# Substitutions in a nanobody against a Helicobacter OB domain protein

The target is the transport-associated OB type 1 domain-containing protein from Helicobacter.

Target sequence: MNKIEGNLVALDSLLEISRLKVVAGDKVFFVLLLEQSLKDFMQKPLTLSFKENNILVAKKIQGAQNVFKSSILKIEEDTLFMRLSLECKEAKGGKIHALVPKNEELRELKEVDWCVLESEIMVIF

Starting nanobody, with both chains numbered sequentially: EVQLLESGGGLVQPGGSLRLSCAASGRTSSLKAVGWFRQAPGKGREFVATIIIDLGDTYYGDSVKGRFTISRDNSKNTAYLQMNSLRAEDTAVYYCAASSGLLIIPPREGSYNYWGQGTQVTVSS

The two are predicted to dock like this:
Amino acid sequence: MNKIEGNLVALDSLLEISRLKVVAGDKVFFVLLLEQSLKDFMQKPLTLSFKENNILVAKKIQGAQNVFKSSILKIEEDTLFMRLSLECKEAKGGKIHALVPKNEELRELKEVDWCVLESEIMVIF
Amino acid sequence: EVQLLESGGGLVQPGGSLRLSCAASGRTSSLKAVGWFRQAPGKGREFVATIIIDLGDTYYGDSVKGRFTISRDNSKNTAYLQMNSLRAEDTAVYYCAASSGLLIIPPREGSYNYWGQGTQVTVSS
């Protein structure tokens, strides 16, 4: 699990869905959750938690939310998968990990875009 | 489309133990978390424990940490609450709850969209 510390800065609610805006250093995350009252957590610190295998990695990602650019620090591989260590100063340990299917194009890159879906993020207050 | 059925409630002496069960049926593959809430007479619902289905991570209310243990048998779609060192203040109706979305931590009632009918636990000498 990747973990990033941030603060809840905005909350929008639709009938069945709450959307959180979270600021973590230089990054902005959006999170979709089942509708609930979170007004008492406004401006409060929180931790974002998301799985390594729920991260899209590519040379470039456009037209989505929660898209970030990071340097590749390390690549670990087996027969089918690559585990990328990506620089992320906002994350615990200064990095996030992405587990993706093997992709030879990624080997040659110094930087990548990565993305986590808004519905794939757990929030810890 | 998910139905939850609690069992295992009853009368127990202080210091005793009890195990609650929550059997889930219907579209259980959509579930991401199962947990327990309780409601004592004249009080609101209080979070007791939850388990994240695919990760196995567990979270507990402060009043039950170290005494209660939540677990799950994936093959039976059944969650268990082992309650040890029971006290008079544990007397309540215990409700099983389940979520098809990711939780916030600490868990809130609004994160759970399926609820059982409840089972009475009474701790009395």

All structures and outcomes here are computed rather than measured.

## 1. L55→T and S111→H

In the starting binder, L55 in CDR2 rests against target M1 and K51, and S111 in CDR3 hydrogen-bonds to target Q36. Is the variant with L55→T and S111→H predicted to be the better binder?

Prediction: No, far worse, with no reliable bound position. Threonine offers less nonpolar surface and histidine may not fit where serine does, so either could be responsible. The starting design remains the current lead.

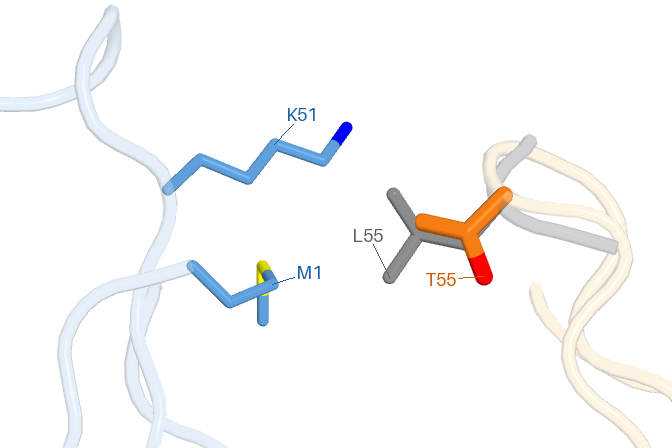
L55→T on the starting pose, with the old side chain gray, the new one orange, and target M1 and K51 blue. Only one of the repeated predictions is pictured each time, with dashes for its possible hydrogen bonds; some don't hold up in repeat predictions, and the text doesn't count them.

## 2. I53→L and G101→R

Binder I53 in CDR2 has no consistent target contact, while G101 in CDR3 grazes target L34. Are I53→L and G101→R expected to increase affinity?

Prediction: Yes, an increase is expected, and both substitutions are carried forward. Binder L53 still has no consistent partner, but R101 lies against target L34. Binder I104 gains contact with target E35, and R108 gains a salt bridge to E35 and a hydrogen bond to the target's Q36 backbone. Binder S111 and N113 release target Q36 and L34, respectively. Arginine's long stem covering a nonpolar leucine is a plausible cause, though it is not tested alone.

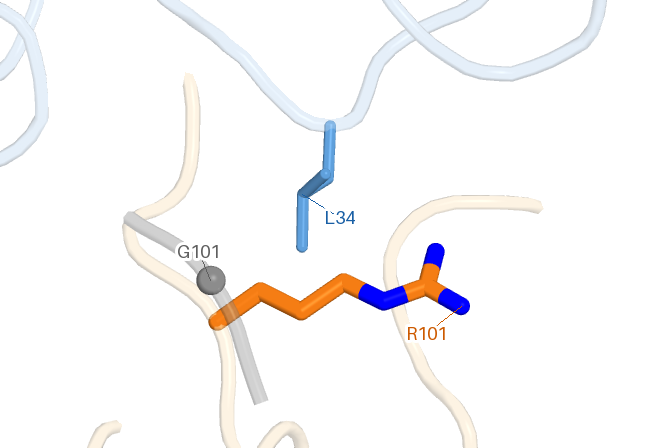
G101→R beside target L34.

## 3. Y59→V, R101→T and S111→K

Binder Y59 in CDR2 touches target M122, R101 covers target L34, and S111 now hydrogen-bonds to target E35. Do Y59→V, R101→T and S111→K compromise predicted recognition?

Prediction: Yes, severely, and no dependable complex emerges. Short, branched side chains at 59 and 101 may fail to reach the surfaces that tyrosine and arginine cover.

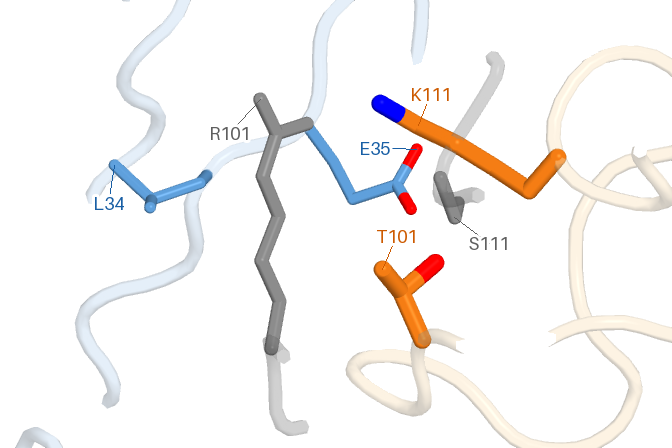
S111→K and R101→T with target L34 and E35.

## 4. I104→V and I105→L

In CDR3, binder I104 contacts target E35 and F125. Binder I105 lies on target I124 and pairs its backbone with those of V123 and F125. Say whether I104→V with I105→L hurts or helps modelled binding.

Prediction: It hurts greatly, leaving the binder's placement uncertain. Valine is shorter than isoleucine and leucine branches differently, so this stretch may depend on shape as well as hydrophobicity.

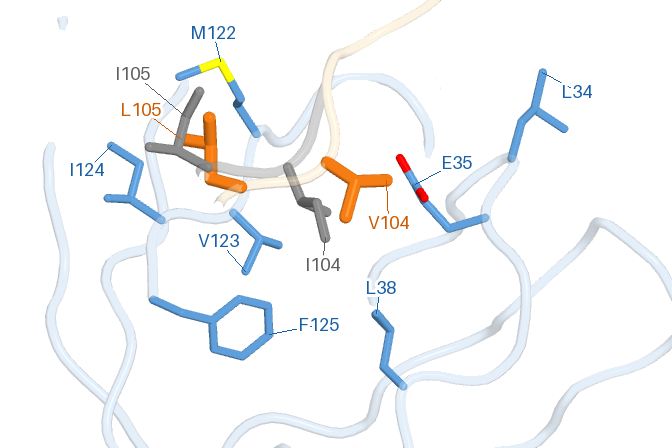
I104→V and I105→L on the earlier pose, near target E35, V123, I124 and F125.

## 5. L102→G, L103→F and S111→R

In CDR3, binder L102 sits against target E120 and I121, L103 brushes target M122 and V123, and S111 hydrogen-bonds to target E35. Is the variant with L102→G, L103→F and S111→R predicted to bind better?

Prediction: No, far worse, with no convincing bound arrangement. Glycine removes a packing side chain and may loosen the loop, while the two bulkier residues could crowd it.

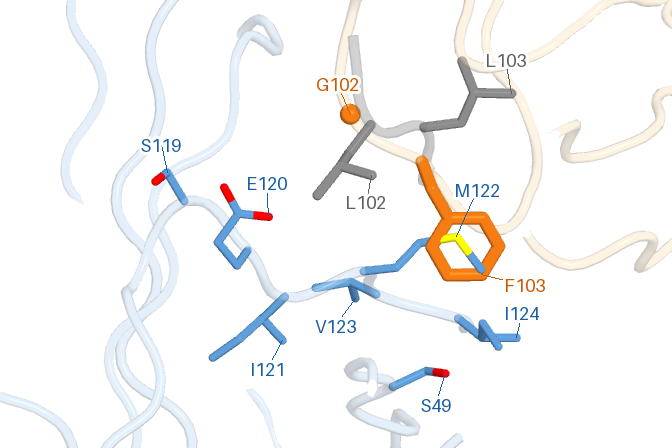
L102→G and L103→F on the earlier pose, near target E120, I121, M122 and V123.

## 6. R101→K and I104→V

Binder R101 covers target L34, and I104 meets target E35 and F125. Are R101→K and I104→V expected to increase affinity?

Prediction: No; a large decrease is expected, and the binder cannot be placed reliably. Keeping the positive charge is not enough. Valine at 104 appears in a second poor variant, which casts suspicion on it without isolating its effect.

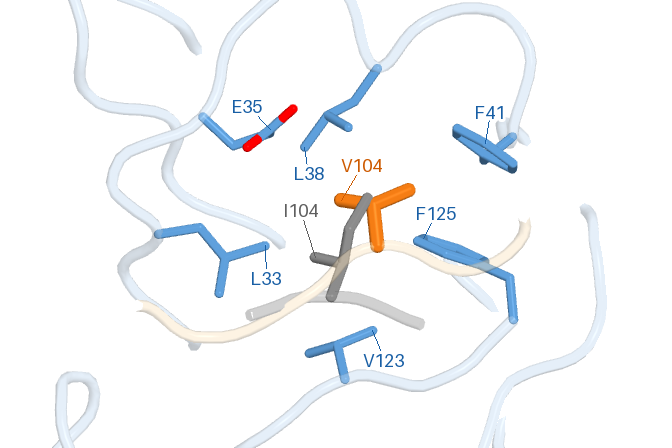
I104→V among target E35, L38, F41 and F125.

## 7. L55→Y and I104→M

Binder L55 touches target M1, while I104 touches target E35 and F125. Do L55→Y and I104→M compromise predicted recognition?

Prediction: No, recognition improves, and this variant becomes the current lead. Binder Y55 contacts target M1 and K51 and hydrogen-bonds to the M1 backbone. Binder M104 keeps isoleucine's partners and also reaches target L38 and F41, probably because its flexible chain extends farther into this nonpolar patch. Binder Y59 picks up target I124, and I105 picks up target M122. Either substitution could account for the gain.

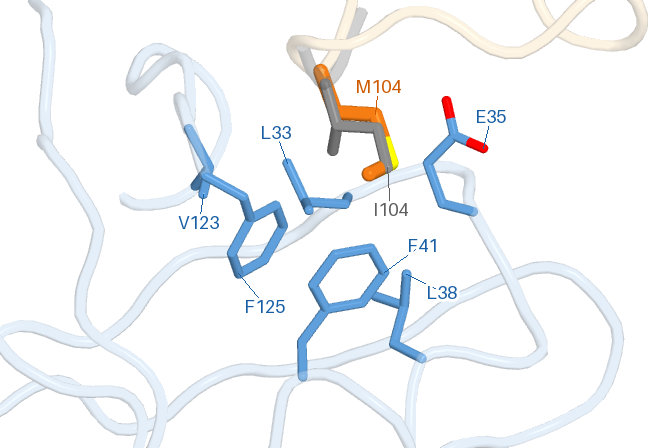
I104→M among target E35, L38, F41 and F125.

## 8. L102→Y and R108→K

Binder L102 rests on target E120 and I121. In CDR3, R108 forms a salt bridge with target E35 and hydrogen-bonds to the backbone of Q36 and S37. Say whether L102→Y with R108→K hurts or helps modelled binding.

Prediction: It hurts greatly. Binder Y102 contacts target E120 and M122, while K108 only skims target S37 and F41. Lysine probably cannot reproduce the spread of bonds made by arginine's broad guanidinium group, although tyrosine may share the blame.

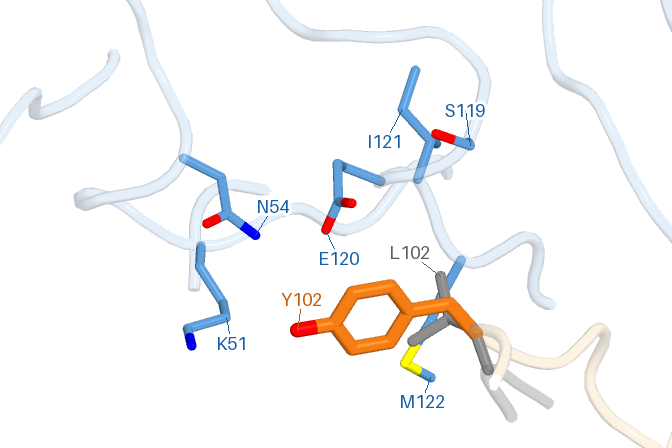
L102→Y near target E120, I121 and M122.

## 9. Y55→R, Y59→E and I105→V

Binder Y55 engages target M1 and K51. Binder Y59 and I105 both contact target M122 and I124, and I105 also pairs with the target backbone at V123 and F125. Is the variant with Y55→R, Y59→E and I105→V predicted to be the better binder?

Prediction: No, far worse, and its position is unresolved. Possible costs include arginine's charge near target K51, glutamate on a hydrophobic surface, and reduced packing from valine.

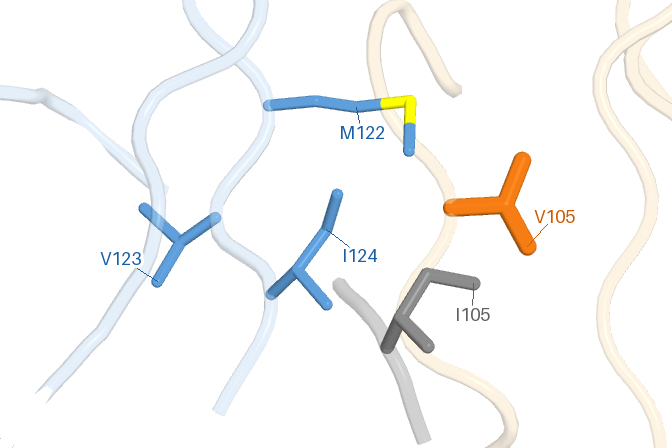
I105→V on the earlier pose, beside target M122, V123 and I124.

## 10. Y55→L and L103→V

Binder Y55 lies against target M1 and K51 and hydrogen-bonds to the M1 backbone, while L103 grazes target M122 and V123. Are Y55→L and L103→V expected to increase affinity?

Prediction: No; a decrease is expected. Binder L55 keeps only the packing against target M1, V103 stays peripheral, and R108 loses its salt bridge to target E35. Tyrosine's reach and hydrogen bonding seem useful in this pose.

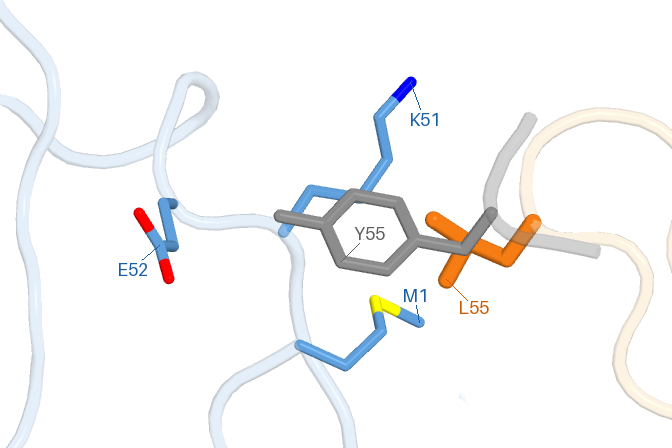
Y55→L near target M1, K51 and E52.

## 11. D57→Y and R101→T

Binder D57 in CDR2 lightly touches target M1 and K3, and R101 covers target L34. Do D57→Y and R101→T compromise predicted recognition?

Prediction: Yes, severely. Binder Y57 settles on target M122 and I124, but binder Y59 loses those same partners, and T101 scarcely reaches target L34. The new ring apparently replaces existing packing rather than adding to it. Gains elsewhere, including a salt bridge from binder K32 to target E120, do not compensate.

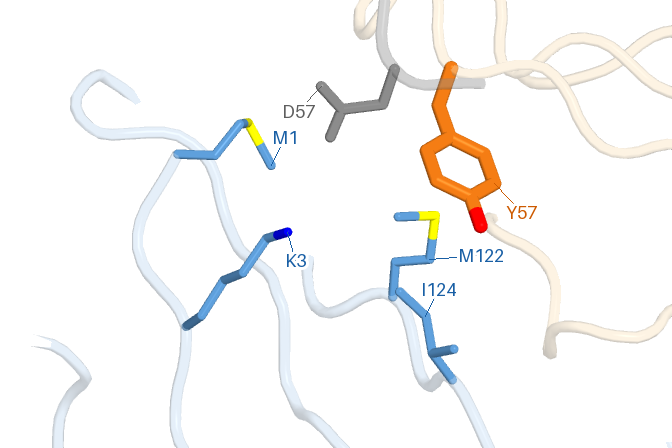
D57→Y with target M1, K3, M122 and I124.

## 12. Y55→H and L102→N

Binder Y55 engages target M1 and K51, and L102 rests on target E120 and I121. Say whether Y55→H with L102→N hurts or helps modelled binding.

Prediction: It hurts. Binder N102 keeps leucine's partners and hydrogen-bonds to the target's I121 backbone, L103 pairs with target V123, and K32 bridges to target E120. However, H55 retains only packing on target M1, and binder R108 loses its salt bridge to target E35. These losses may outweigh the new polar bonds.

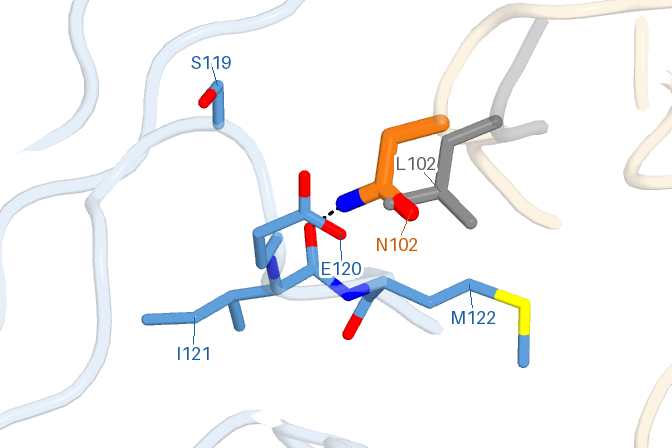
L102→N with target S119, E120, I121 and M122.

## 13. L102→A and I105→N

Binder L102 contacts target E120 and I121, while I105 lies on target M122 and I124 and pairs with the backbone of V123 and F125. Is the variant with L102→A and I105→N predicted to bind better?

Prediction: No, far worse, with no trustworthy pose. Asparagine could in principle make the same backbone bonds, so the result suggests that nonpolar side chains help hold the loop against this strand.

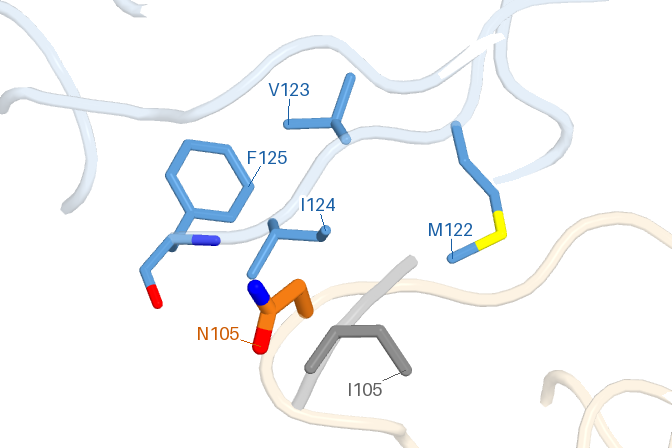
I105→N on the earlier pose, along target M122 through F125.

## 14. D54→I, Y55→V and L102→T

Binder D54 in CDR2 forms a salt bridge with target K51, Y55 engages target M1 and K51, and L102 touches target E120 and I121. Are D54→I, Y55→V and L102→T expected to increase affinity?

Prediction: No; a decrease is expected. Binder I54 cannot form the salt bridge, and V55 only contacts target M1. Binder T102 hydrogen-bonds to the target's S119 backbone and touches I121 and M122, while binder K32 bridges to target E120. The CDR2 losses probably exceed these gains.

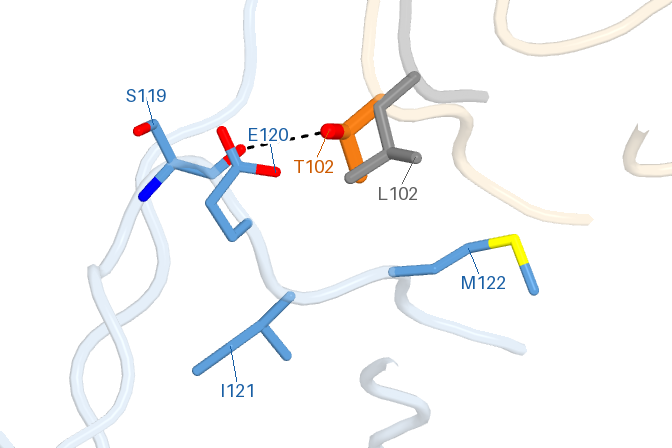
L102→T with target S119, E120, I121 and M122.

## 15. K32→N, L103→S and M104→I

Binder K32 in CDR1 has no consistent partner, L103 brushes target M122 and V123, and M104 contacts target E35, L38, F41 and F125. Do K32→N, L103→S and M104→I compromise predicted recognition?

Prediction: No, recognition improves, and this variant becomes the current lead. The pose shifts, and binder I104 takes over the backbone pairing with target V123 and F125 from binder I105. Binder N32 touches target M122, while S103 lies against target L33 and E35 and hydrogen-bonds to E35.

CDR2 moves too: binder I52 trades target M122 for I124, D54 leaves target K51 for M1, and Y55 meets target K3. CDR3 appears to slide by one residue, perhaps helped by a small polar serine beside target E35, but no single substitution can be credited.

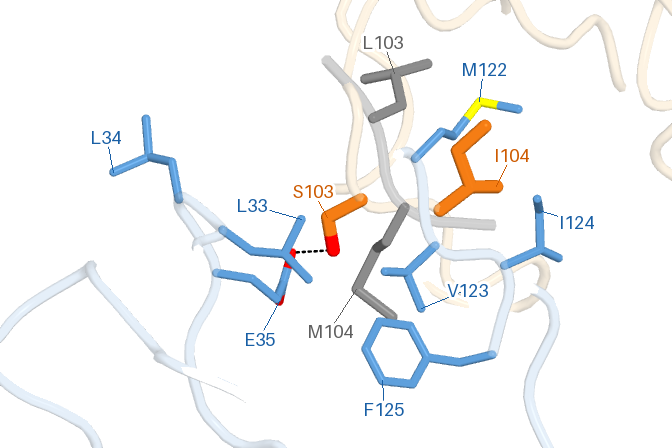
M104→I and L103→S with target L33, E35, V123 and F125.

## 16. D57→T, R101→M and I104→Q

Binder D57 now forms a salt bridge with target K3, close to the like-charged target E5. Binder R101 bonds to target E35 and the L34 backbone, and I104 pairs with target V123 and F125. Say whether combining D57→T, R101→M and I104→Q hurts or helps modelled binding.

Prediction: It hurts greatly, and no clear binding mode remains. Removing charges that complement the target and putting a polar side chain on its hydrophobic strand are both likely costs.

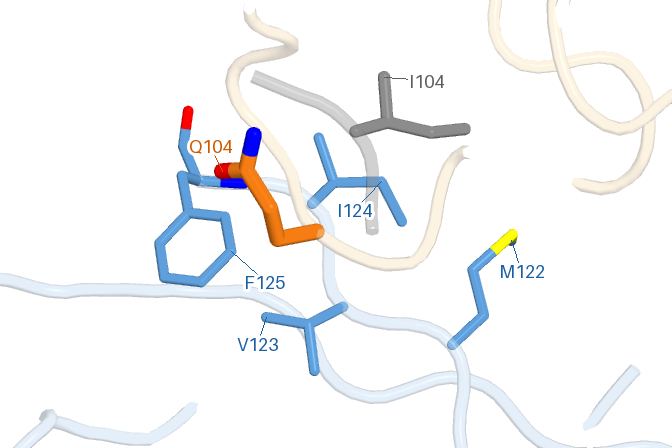
I104→Q on the earlier pose, along target M122 through F125.

## 17. Y55→L and G110→S

Binder Y55 rests on target K3, while G110 in CDR3 makes no lasting target contact. Is the variant with Y55→L and G110→S predicted to be the better binder?

Prediction: Yes, better, and both substitutions are kept. Binder L55 still touches target K3 and S110 gains no partner, so the contacts do not explain the improvement. Y55→L is also part of the poorer variant 10, suggesting that its effect depends on the pose or on accompanying substitutions.

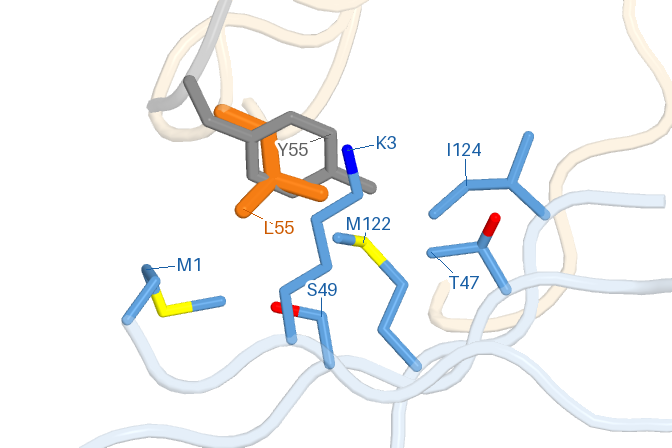
Y55→L near target M1, K3, T47 and S49.

## What the predictions favor

Variant 17 is the best overall and is predicted to bind far better than the start. It carries K32→N, I53→L, G101→R, L103→S and G110→S, with positions 55 and 104 back at their original residues.

Final sequence: EVQLLESGGGLVQPGGSLRLSCAASGRTSSLNAVGWFRQAPGKGREFVATIILDLGDTYYGDSVKGRFTISRDNSKNTAYLQMNSLRAEDTAVYYCAASSRLSIIPPRESSYNYWGQGTQVTVSS

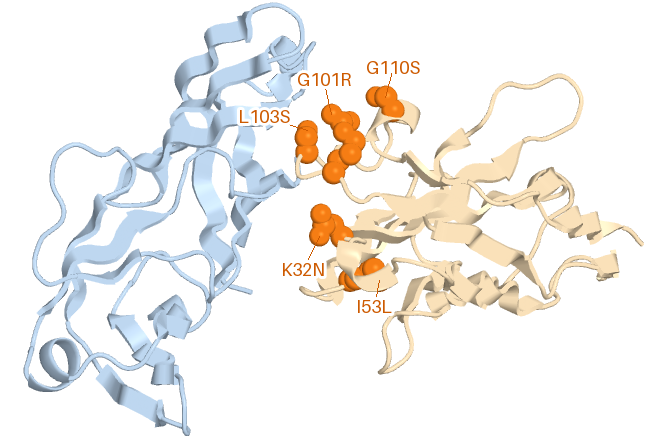
The whole final complex, with the target pale blue, the binder pale orange, and side chains that differ from the start as orange spheres.

The predictions favor a CDR3 that pairs its backbone with target V123 and F125 and covers the surrounding nonpolar surface. In the final pose, binder L102 lies on target M122, I104 and P106 on target I124, and I105 on target E35, F41 and F125. Binder N32, I52 and Y59 add packing on target M122 or I124.

Beside this core, target E35 favors positive charges and hydrogen-bond donors, supplied by binder R101, R108 and the small S103. Both arginines also bond to the target's loop backbone. In CDR2, binder D54 touches target M1, while the nonpolar L55 and acidic D57 meet target K3.

The predictions disfavor variants that replace either arginine, even with lysine, put valine or glutamine at 104, or give up Y59, L102 or I105. Because every variant combines substitutions, these preferences are inferences, and they are worth rechecking whenever the pose moves.